Designing an antibody Fv against a predicted nucleic-acid-binding protein implicated in transcription termination

Target: MKQTKPHLRTCLGCGLETEKRELVRIVRDPDGHVSVDPSGKRSGRGAYVCPKEACFESAIRKSRLGHALRAAVKEEDIERLRIEFEQVAGSDARFGSER

Starting Fv, with each chain numbered sequentially: VH: EVKLEESGGGLVQPGGSMKLSCAASGFRDDIPEFDWVRQSPEKGLEWVAEIMDDDDDIAIHYAESVKGRFTVSRDDSKSSVYLQMNSLRAEDTGIYYCSGDFSDYWGQGTLVTVSA VL: QVVLTQSPGIMSASPGEKVTITCSASSSVSMMYWFQQKPGTSPKLWIYSTSYLASGVPARFRGSGSGTSYSLTISRMEAEDAATYYCQQEESNPITFGGGTKLEIK

Structure prediction before any mutation:
Amino acid sequence: MKQTKPHLRTCLGCGLETEKRELVRIVRDPDGHVSVDPSGKRSGRGAYVCPKEACFESAIRKSRLGHALRAAVKEEDIERLRIEFEQVAGSDARFGSER
Amino acid sequence: EVKLEESGGGLVQPGGSMKLSCAASGFRDDIPEFDWVRQSPEKGLEWVAEIMDDDDDIAIHYAESVKGRFTVSRDDSKSSVYLQMNSLRAEDTGIYYCSGDFSDYWGQGTLVTVSA
Amino acid sequence: QVVLTQSPGIMSASPGEKVTITCSASSSVSMMYWFQQKPGTSPKLWIYSTSYLASGVPARFRGSGSGTSYSLTISRMEAEDAATYYCQQEESNPITFGGGTKLEIK
């Protein structure tokens, strides 16, 4: 069993390394649309953020999110994403305890 | 220390096949995304293929010039990515780089020469 | 696909000179990336998301631009800056690179 590693990801906001199921996924689909992905199943480039508002706000600074998704995230999309993120992050049972 | 190391390059005849390997070490988490990029004097840097971990789905994309001839795969138990190249052509000659984590890390490259 | 055209293809600069390298895109993109490559080595990420310096990149480097016009500027050329610089976009598939600008020290 030592041959299997957990699926670890790093939070774009704070640098916490943890299992990806503990993080909120933000995805850019093949058509270029960016959304919060609560299922973790949507196709496209993904980036991961702790389910905390502070980590989301840090992730949108210095184009960190845009870098991870390989495209700038427009200001109007940022506001929509903030709302989507808060909704998903508020569902702590989906991610277990907050971290 | 993060390290990517390509291997498997060499001389091959047109129409032949070759498999490249990219071994990853020193990463703190699973590597979400790898690219193969090649470089030649004639074409410069040219993206070849992408393989990405999309929450238990593997997303794979190829450059039009290699579709149907090249296959990328990954083996997370060996921390490795592979590029199977079939039906090789002279224009496939170049240095092949493995890059990861959205081009933040690059290997040293392995030379592929397709010549009679 | 988005074609990236770099200018100039080759240039020389004396130590202390300001250097500007341009990258023109065939259609609009929202960000540009820059890579530095020295002979016998692999490319290194140099500037990401148009204007942010990668780790360890000297502060004399600057990236700027938007839409179809992007640039990399060195405020004061140093001998270690001699290299080939490539622009890249990853926003629109396929991922494409510019043809490179070879920067030499006089």

All structures, and all gains or losses in binding, are computed rather than measured.

What happens with aspartate in place of VH Ile31 (CDR-H1) and tyrosine in place of VH Phe102 (CDR-H3)? The pair gives a predicted gain and becomes the parent sequence. The starting Fv has no reliable pose, but now VH Tyr102 rests against target Arg45 and Arg70, hydrogen-bonding to the latter through its backbone. VH Asp31 grazes target His7 and Arg9. Neither change can be credited alone.

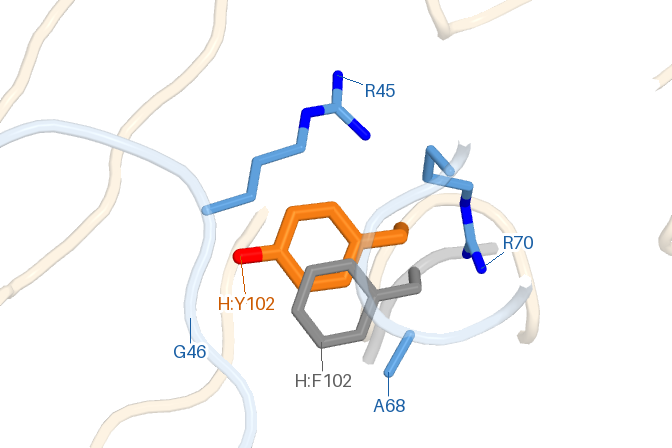
Tyrosine replaces VH Phe102 near target Arg45 and Arg70, with the old side chain gray, the new one orange and target residues blue. Here and below, any dashes link polar atoms that lie close in one sampled model; the text follows the consensus of the predictions, so the two can differ.

What about arginine in place of VL Ser30 and isoleucine in place of both VL Tyr33 (CDR-L1) and VL Tyr52 (CDR-L2)? The predicted loss is large, and the parent stays. In the parent, the serine hydrogen-bonds to the backbone of target Ala72, VL Tyr33 hydrogen-bonds to target His67 and packs against Arg70, and VL Tyr52 lies against target Lys62 and Ser63. The mutant has no dependable pose, so the cause is unclear.

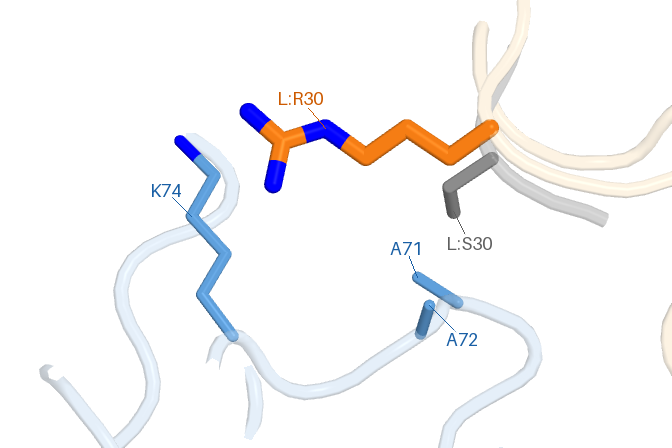
Arginine replaces VL Ser30, overlaid on the parent's pose near target Ala72 and Lys74.

How does a mutant fare with lysine in place of VH Asp104 (CDR-H3), arginine in place of VL Tyr33 and leucine in place of VL Glu90 (CDR-L3)? The modelled interaction gets much weaker, so it is dropped. Both original acids form salt bridges with target Arg70, and the glutamate also reaches target Arg45. Removing them while adding positive charge probably clashes with this basic patch, though no trustworthy pose remains to show it.

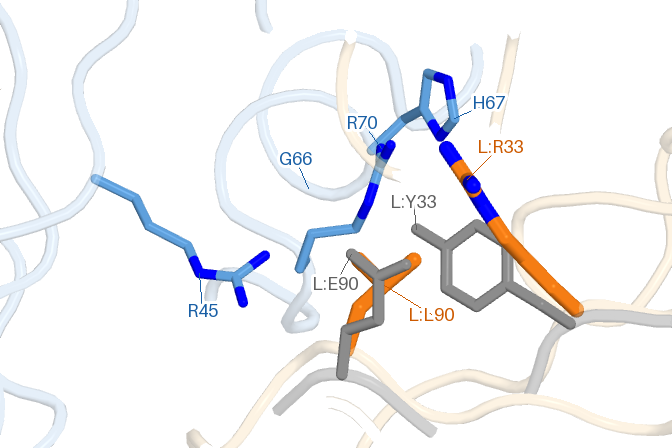
Leucine replaces VL Glu90 and arginine replaces VL Tyr33, overlaid on the parent's pose near target Arg45, His67 and Arg70.

What follows from phenylalanine in place of VL Tyr33 and methionine in place of VL Tyr52? The predicted effect is strongly negative, and the parent is kept. Phenylalanine lacks the hydroxyl that can bond to target His67, and methionine offers target Lys62 no flat ring. Either could matter, as the mutant's pose is uncertain.

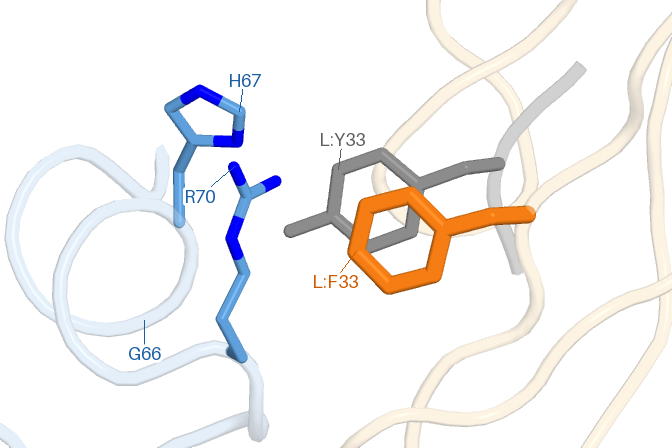
Phenylalanine replaces VL Tyr33 near target His67 and Arg70.

What do alanine in place of VH Asp30 (CDR-H1) and leucine in place of VL Ser49 (CDR-L2) do? They bring a large predicted loss and are discarded. The aspartate hydrogen-bonds to the backbone of target Leu8, while the serine only brushes target Ser63 and His67. Lost polar bonding or crowding by leucine might explain why no reliable pose emerges.

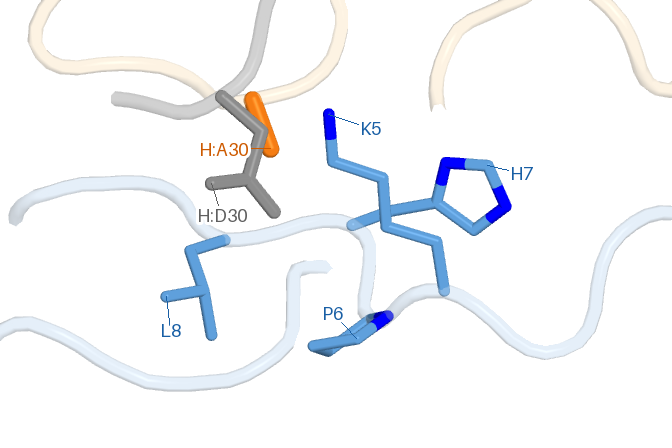
Alanine replaces VH Asp30 near target Pro6, His7 and Leu8.

What is the effect of glycine in place of VH Asp55 (CDR-H2)? The modelled interaction gets much stronger, making this the parent sequence. Salt bridges to target Lys20 and Lys41 give way to a backbone hydrogen bond with Lys20. The pose shifts: VH Glu33 and VH Glu50 now pair with target Arg45, and VH Asp35 with target Arg70, although VH Asp29 leaves target Arg9 and Thr10. Glycine's flexibility may let these other acids settle against the arginines.

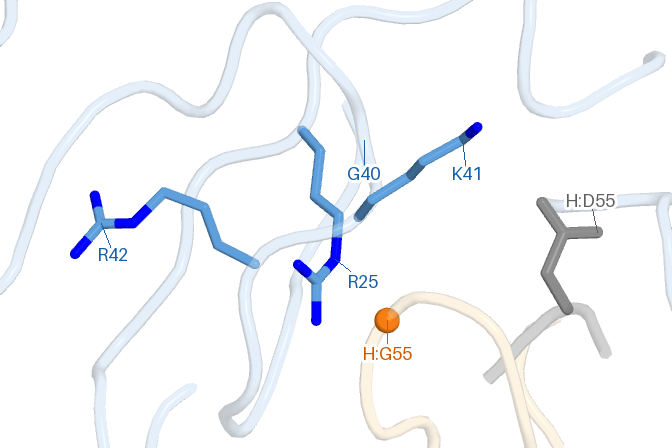
Glycine replaces VH Asp55 near target Lys41 and Arg42, with the old binder overlaid on the new pose.

How does valine in place of VL Met31 (CDR-L1) compare? Its predicted effect is negative, so methionine stays. The long side chain lies across target Gly66, Arg70, Ala71 and Ala72, whereas valine only skims Ala72, apparently too short to cover this patch. VL Ser30 also loses its hydrogen bond there.

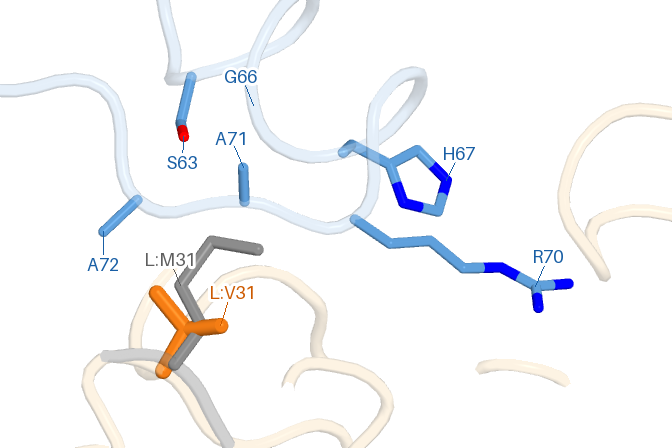
Valine replaces VL Met31 near target Gly66, Arg70, Ala71 and Ala72.

What about tyrosine in place of VH Pro32 (CDR-H1)? A large predicted loss leaves the parent standing. Proline makes no lasting contact here, and tyrosine gains packing against target Arg9. However, VH Asp53 loses target Arg25 and Tyr48, and VH Asp54 loses target Ser43. The bulky ring, or the loss of proline's rigidity, may displace the neighboring loop.

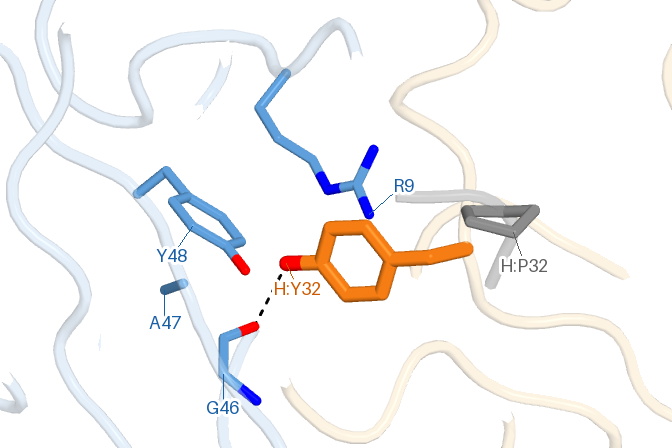
Tyrosine replaces VH Pro32 near target Arg9 and Tyr48.

What comes of serine in place of VH Asp30, with leucine in place of both VH Asp104 and VL Tyr52? The modelled interaction weakens sharply, and none is kept. Serine bonds to the backbone of target Pro6 and Leu8, improving on the aspartate's glancing contact in this parent. But VH Leu104 loses a light touch on target His67, and VL Leu52 keeps target Lys62 without Ser63. Salt bridges to target Arg25 and Arg45 also vanish, perhaps outweighing the local gain.

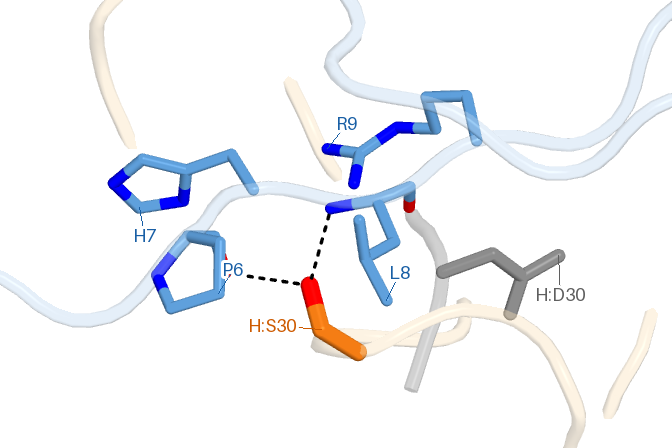
Serine replaces VH Asp30 near target Pro6 and Leu8, with the old binder overlaid on the new pose.

What does asparagine in place of VL Tyr52 do alone? It gives a predicted loss and is set aside. Asparagine touches target Lys62 and bonds to its backbone, but the ring's packing on target Ser63 goes, as does the bond from VL Ser49 to that residue. In this setting, the new polar contact seems not to compensate.

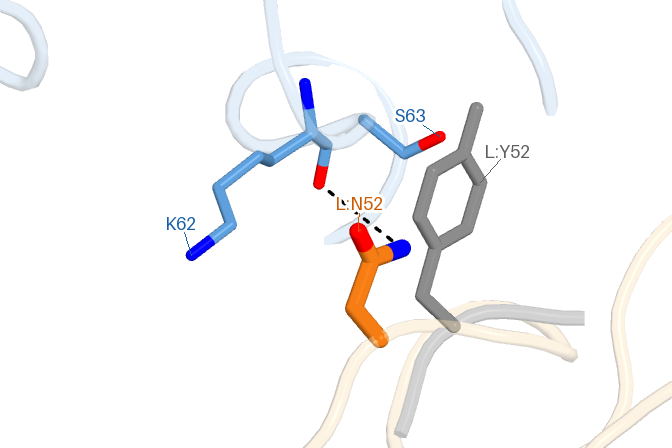
Asparagine replaces VL Tyr52 near target Lys62 and Ser63.

How do asparagine in place of VL Met31 and tryptophan in place of VL Glu91 (CDR-L3) fare? The modelled interaction gets weaker, and the parent remains. Asparagine merely grazes target Ala71 and Ala72, echoing valine's short reach. Tryptophan trades the glutamate's packing on target Ala71 for a backbone hydrogen bond to target Arg28, but its own effect is not isolated.

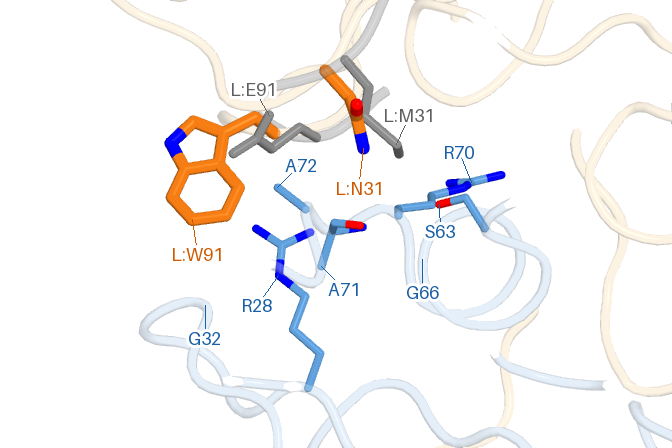
Asparagine replaces VL Met31 and tryptophan replaces VL Glu91 near target Arg28, Ala71 and Ala72.

What happens with glutamate in place of VL Ser30 and phenylalanine in place of VL Ile95 (CDR-L3)? The predicted effect is positive, and both enter the parent sequence. Glutamate gives up serine's hydrogen bond to target Ala72 but still packs there and forms a salt bridge with target Lys74. Phenylalanine packs against target Arg70, which isoleucine scarcely reaches, and aromatic rings generally suit arginine's flat tip. Either may help, despite salt bridges lost elsewhere to target Arg25 and Arg45.

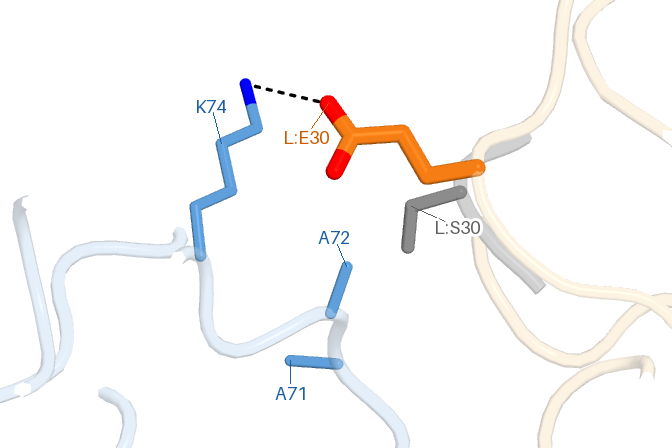
Glutamate replaces VL Ser30 near target Ala72 and Lys74.

What about asparagine in place of both VH Asp53 (CDR-H2) and VL Tyr52? The predicted loss is large, so neither is carried forward. The aspartate pairs with target Arg9 and Lys20 and hydrogen-bonds to target Tyr48, while its neutral replacement makes only faint contacts. VL Asn52 bonds to target Ser63. Since that change alone cost less in an earlier parent, the missing charge probably matters.

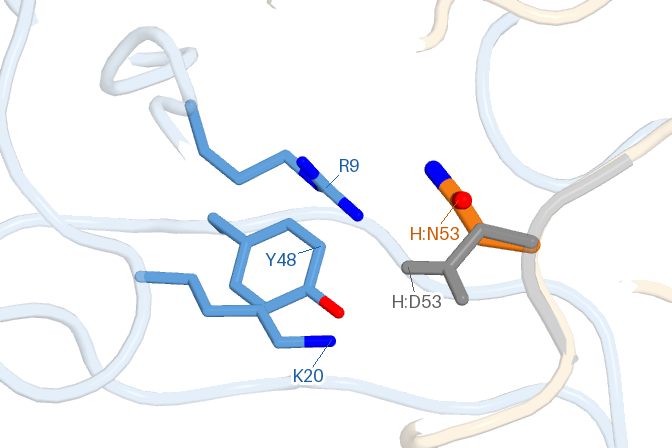
Asparagine replaces VH Asp53 near target Arg9, Lys20 and Tyr48.

What results from leucine in place of VH Asp29 (CDR-H1) and lysine in place of VH Glu50 (CDR-H2)? The modelled interaction becomes far weaker, and the parent is retained. Leucine loses the aspartate's contacts with target Arg9 and Thr10. Lysine gives up salt bridges to target Arg45 and Arg70 and puts positive charge beside Arg45. Repulsion is a likely contributor, though the changes are not separated.

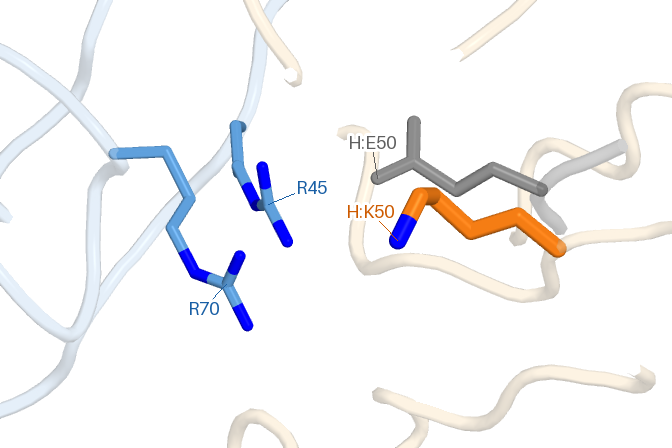
Lysine replaces VH Glu50 near target Arg45 and Arg70.

How does a mutant fare with serine in place of VH Arg28 (CDR-H1), threonine in place of VH Asp29 and asparagine in place of VL Tyr52? A predicted gain makes it the parent sequence. Serine swaps arginine's salt bridge with target Glu17 for a backbone hydrogen bond. Threonine makes no lasting contact, but VH Asp31 takes over bonding to target Thr10, and VH Asp30 gains target Pro6 and His7. VL Asn52 bonds to target Ser63. Because that change was unfavorable alone earlier, the rearranged CDR-H1 may supply the gain.

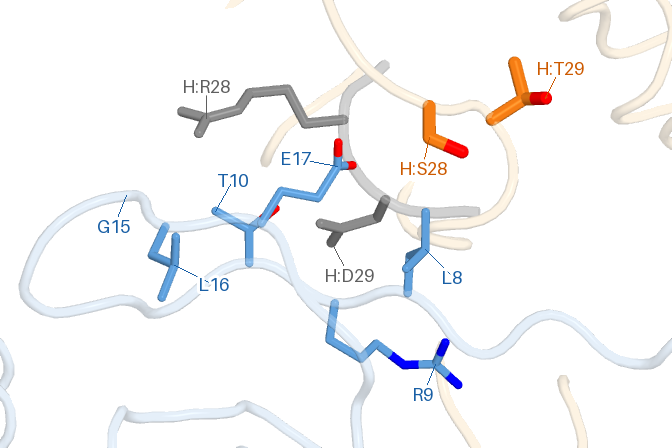
Serine replaces VH Arg28 and threonine replaces VH Asp29 near target Arg9, Thr10 and Glu17.

This mutant is the best overall, with a confidently modelled interface and a large predicted gain over the start: VH: EVKLEESGGGLVQPGGSMKLSCAASGFSTDDPEFDWVRQSPEKGLEWVAEIMDDGDDIAIHYAESVKGRFTVSRDDSKSSVYLQMNSLRAEDTGIYYCSGDYSDYWGQGTLVTVSA VL: QVVLTQSPGIMSASPGEKVTITCSASSSVEMMYWFQQKPGTSPKLWIYSTSNLASGVPARFRGSGSGTSYSLTISRMEAEDAATYYCQQEESNPFTFGGGTKLEIK

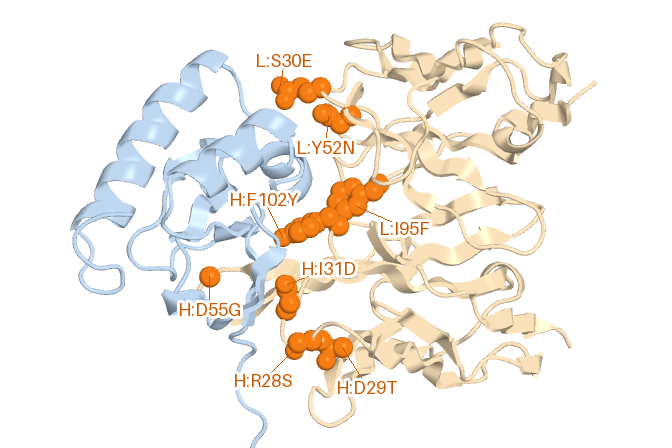
The final complex has the target pale blue, the binder pale orange and side chains that differ from the start as orange spheres.

The predictions favor well-placed acids against this basic target. VH Glu33, Asp35 and Glu50 and VL Glu90 surround target Arg70, with VH Glu50 also meeting target Arg45. VH Asp53 pairs with target Arg9 and Arg25, and VL Glu30 with target Lys74. CDR-H1 uses small polar side chains and its backbone along target Pro6 to Thr10, while VH position 55 does better with glycine than with aspartate.

The favored packing comes from a long nonpolar side chain at VL 31, over target Ala71 and Ala72, and from aromatic rings: VH Tyr102 and VL Tyr33 at target His67, and VL Phe95 at target Arg70. VL position 52 takes tyrosine or, in some settings, asparagine. The predictions argue against a bulky ring at VH 32, a shorter side chain at VL 31 and, on evidence from combined changes, replacing VL Tyr33, neutralizing VH Asp53 or putting positive charge near the target's arginines.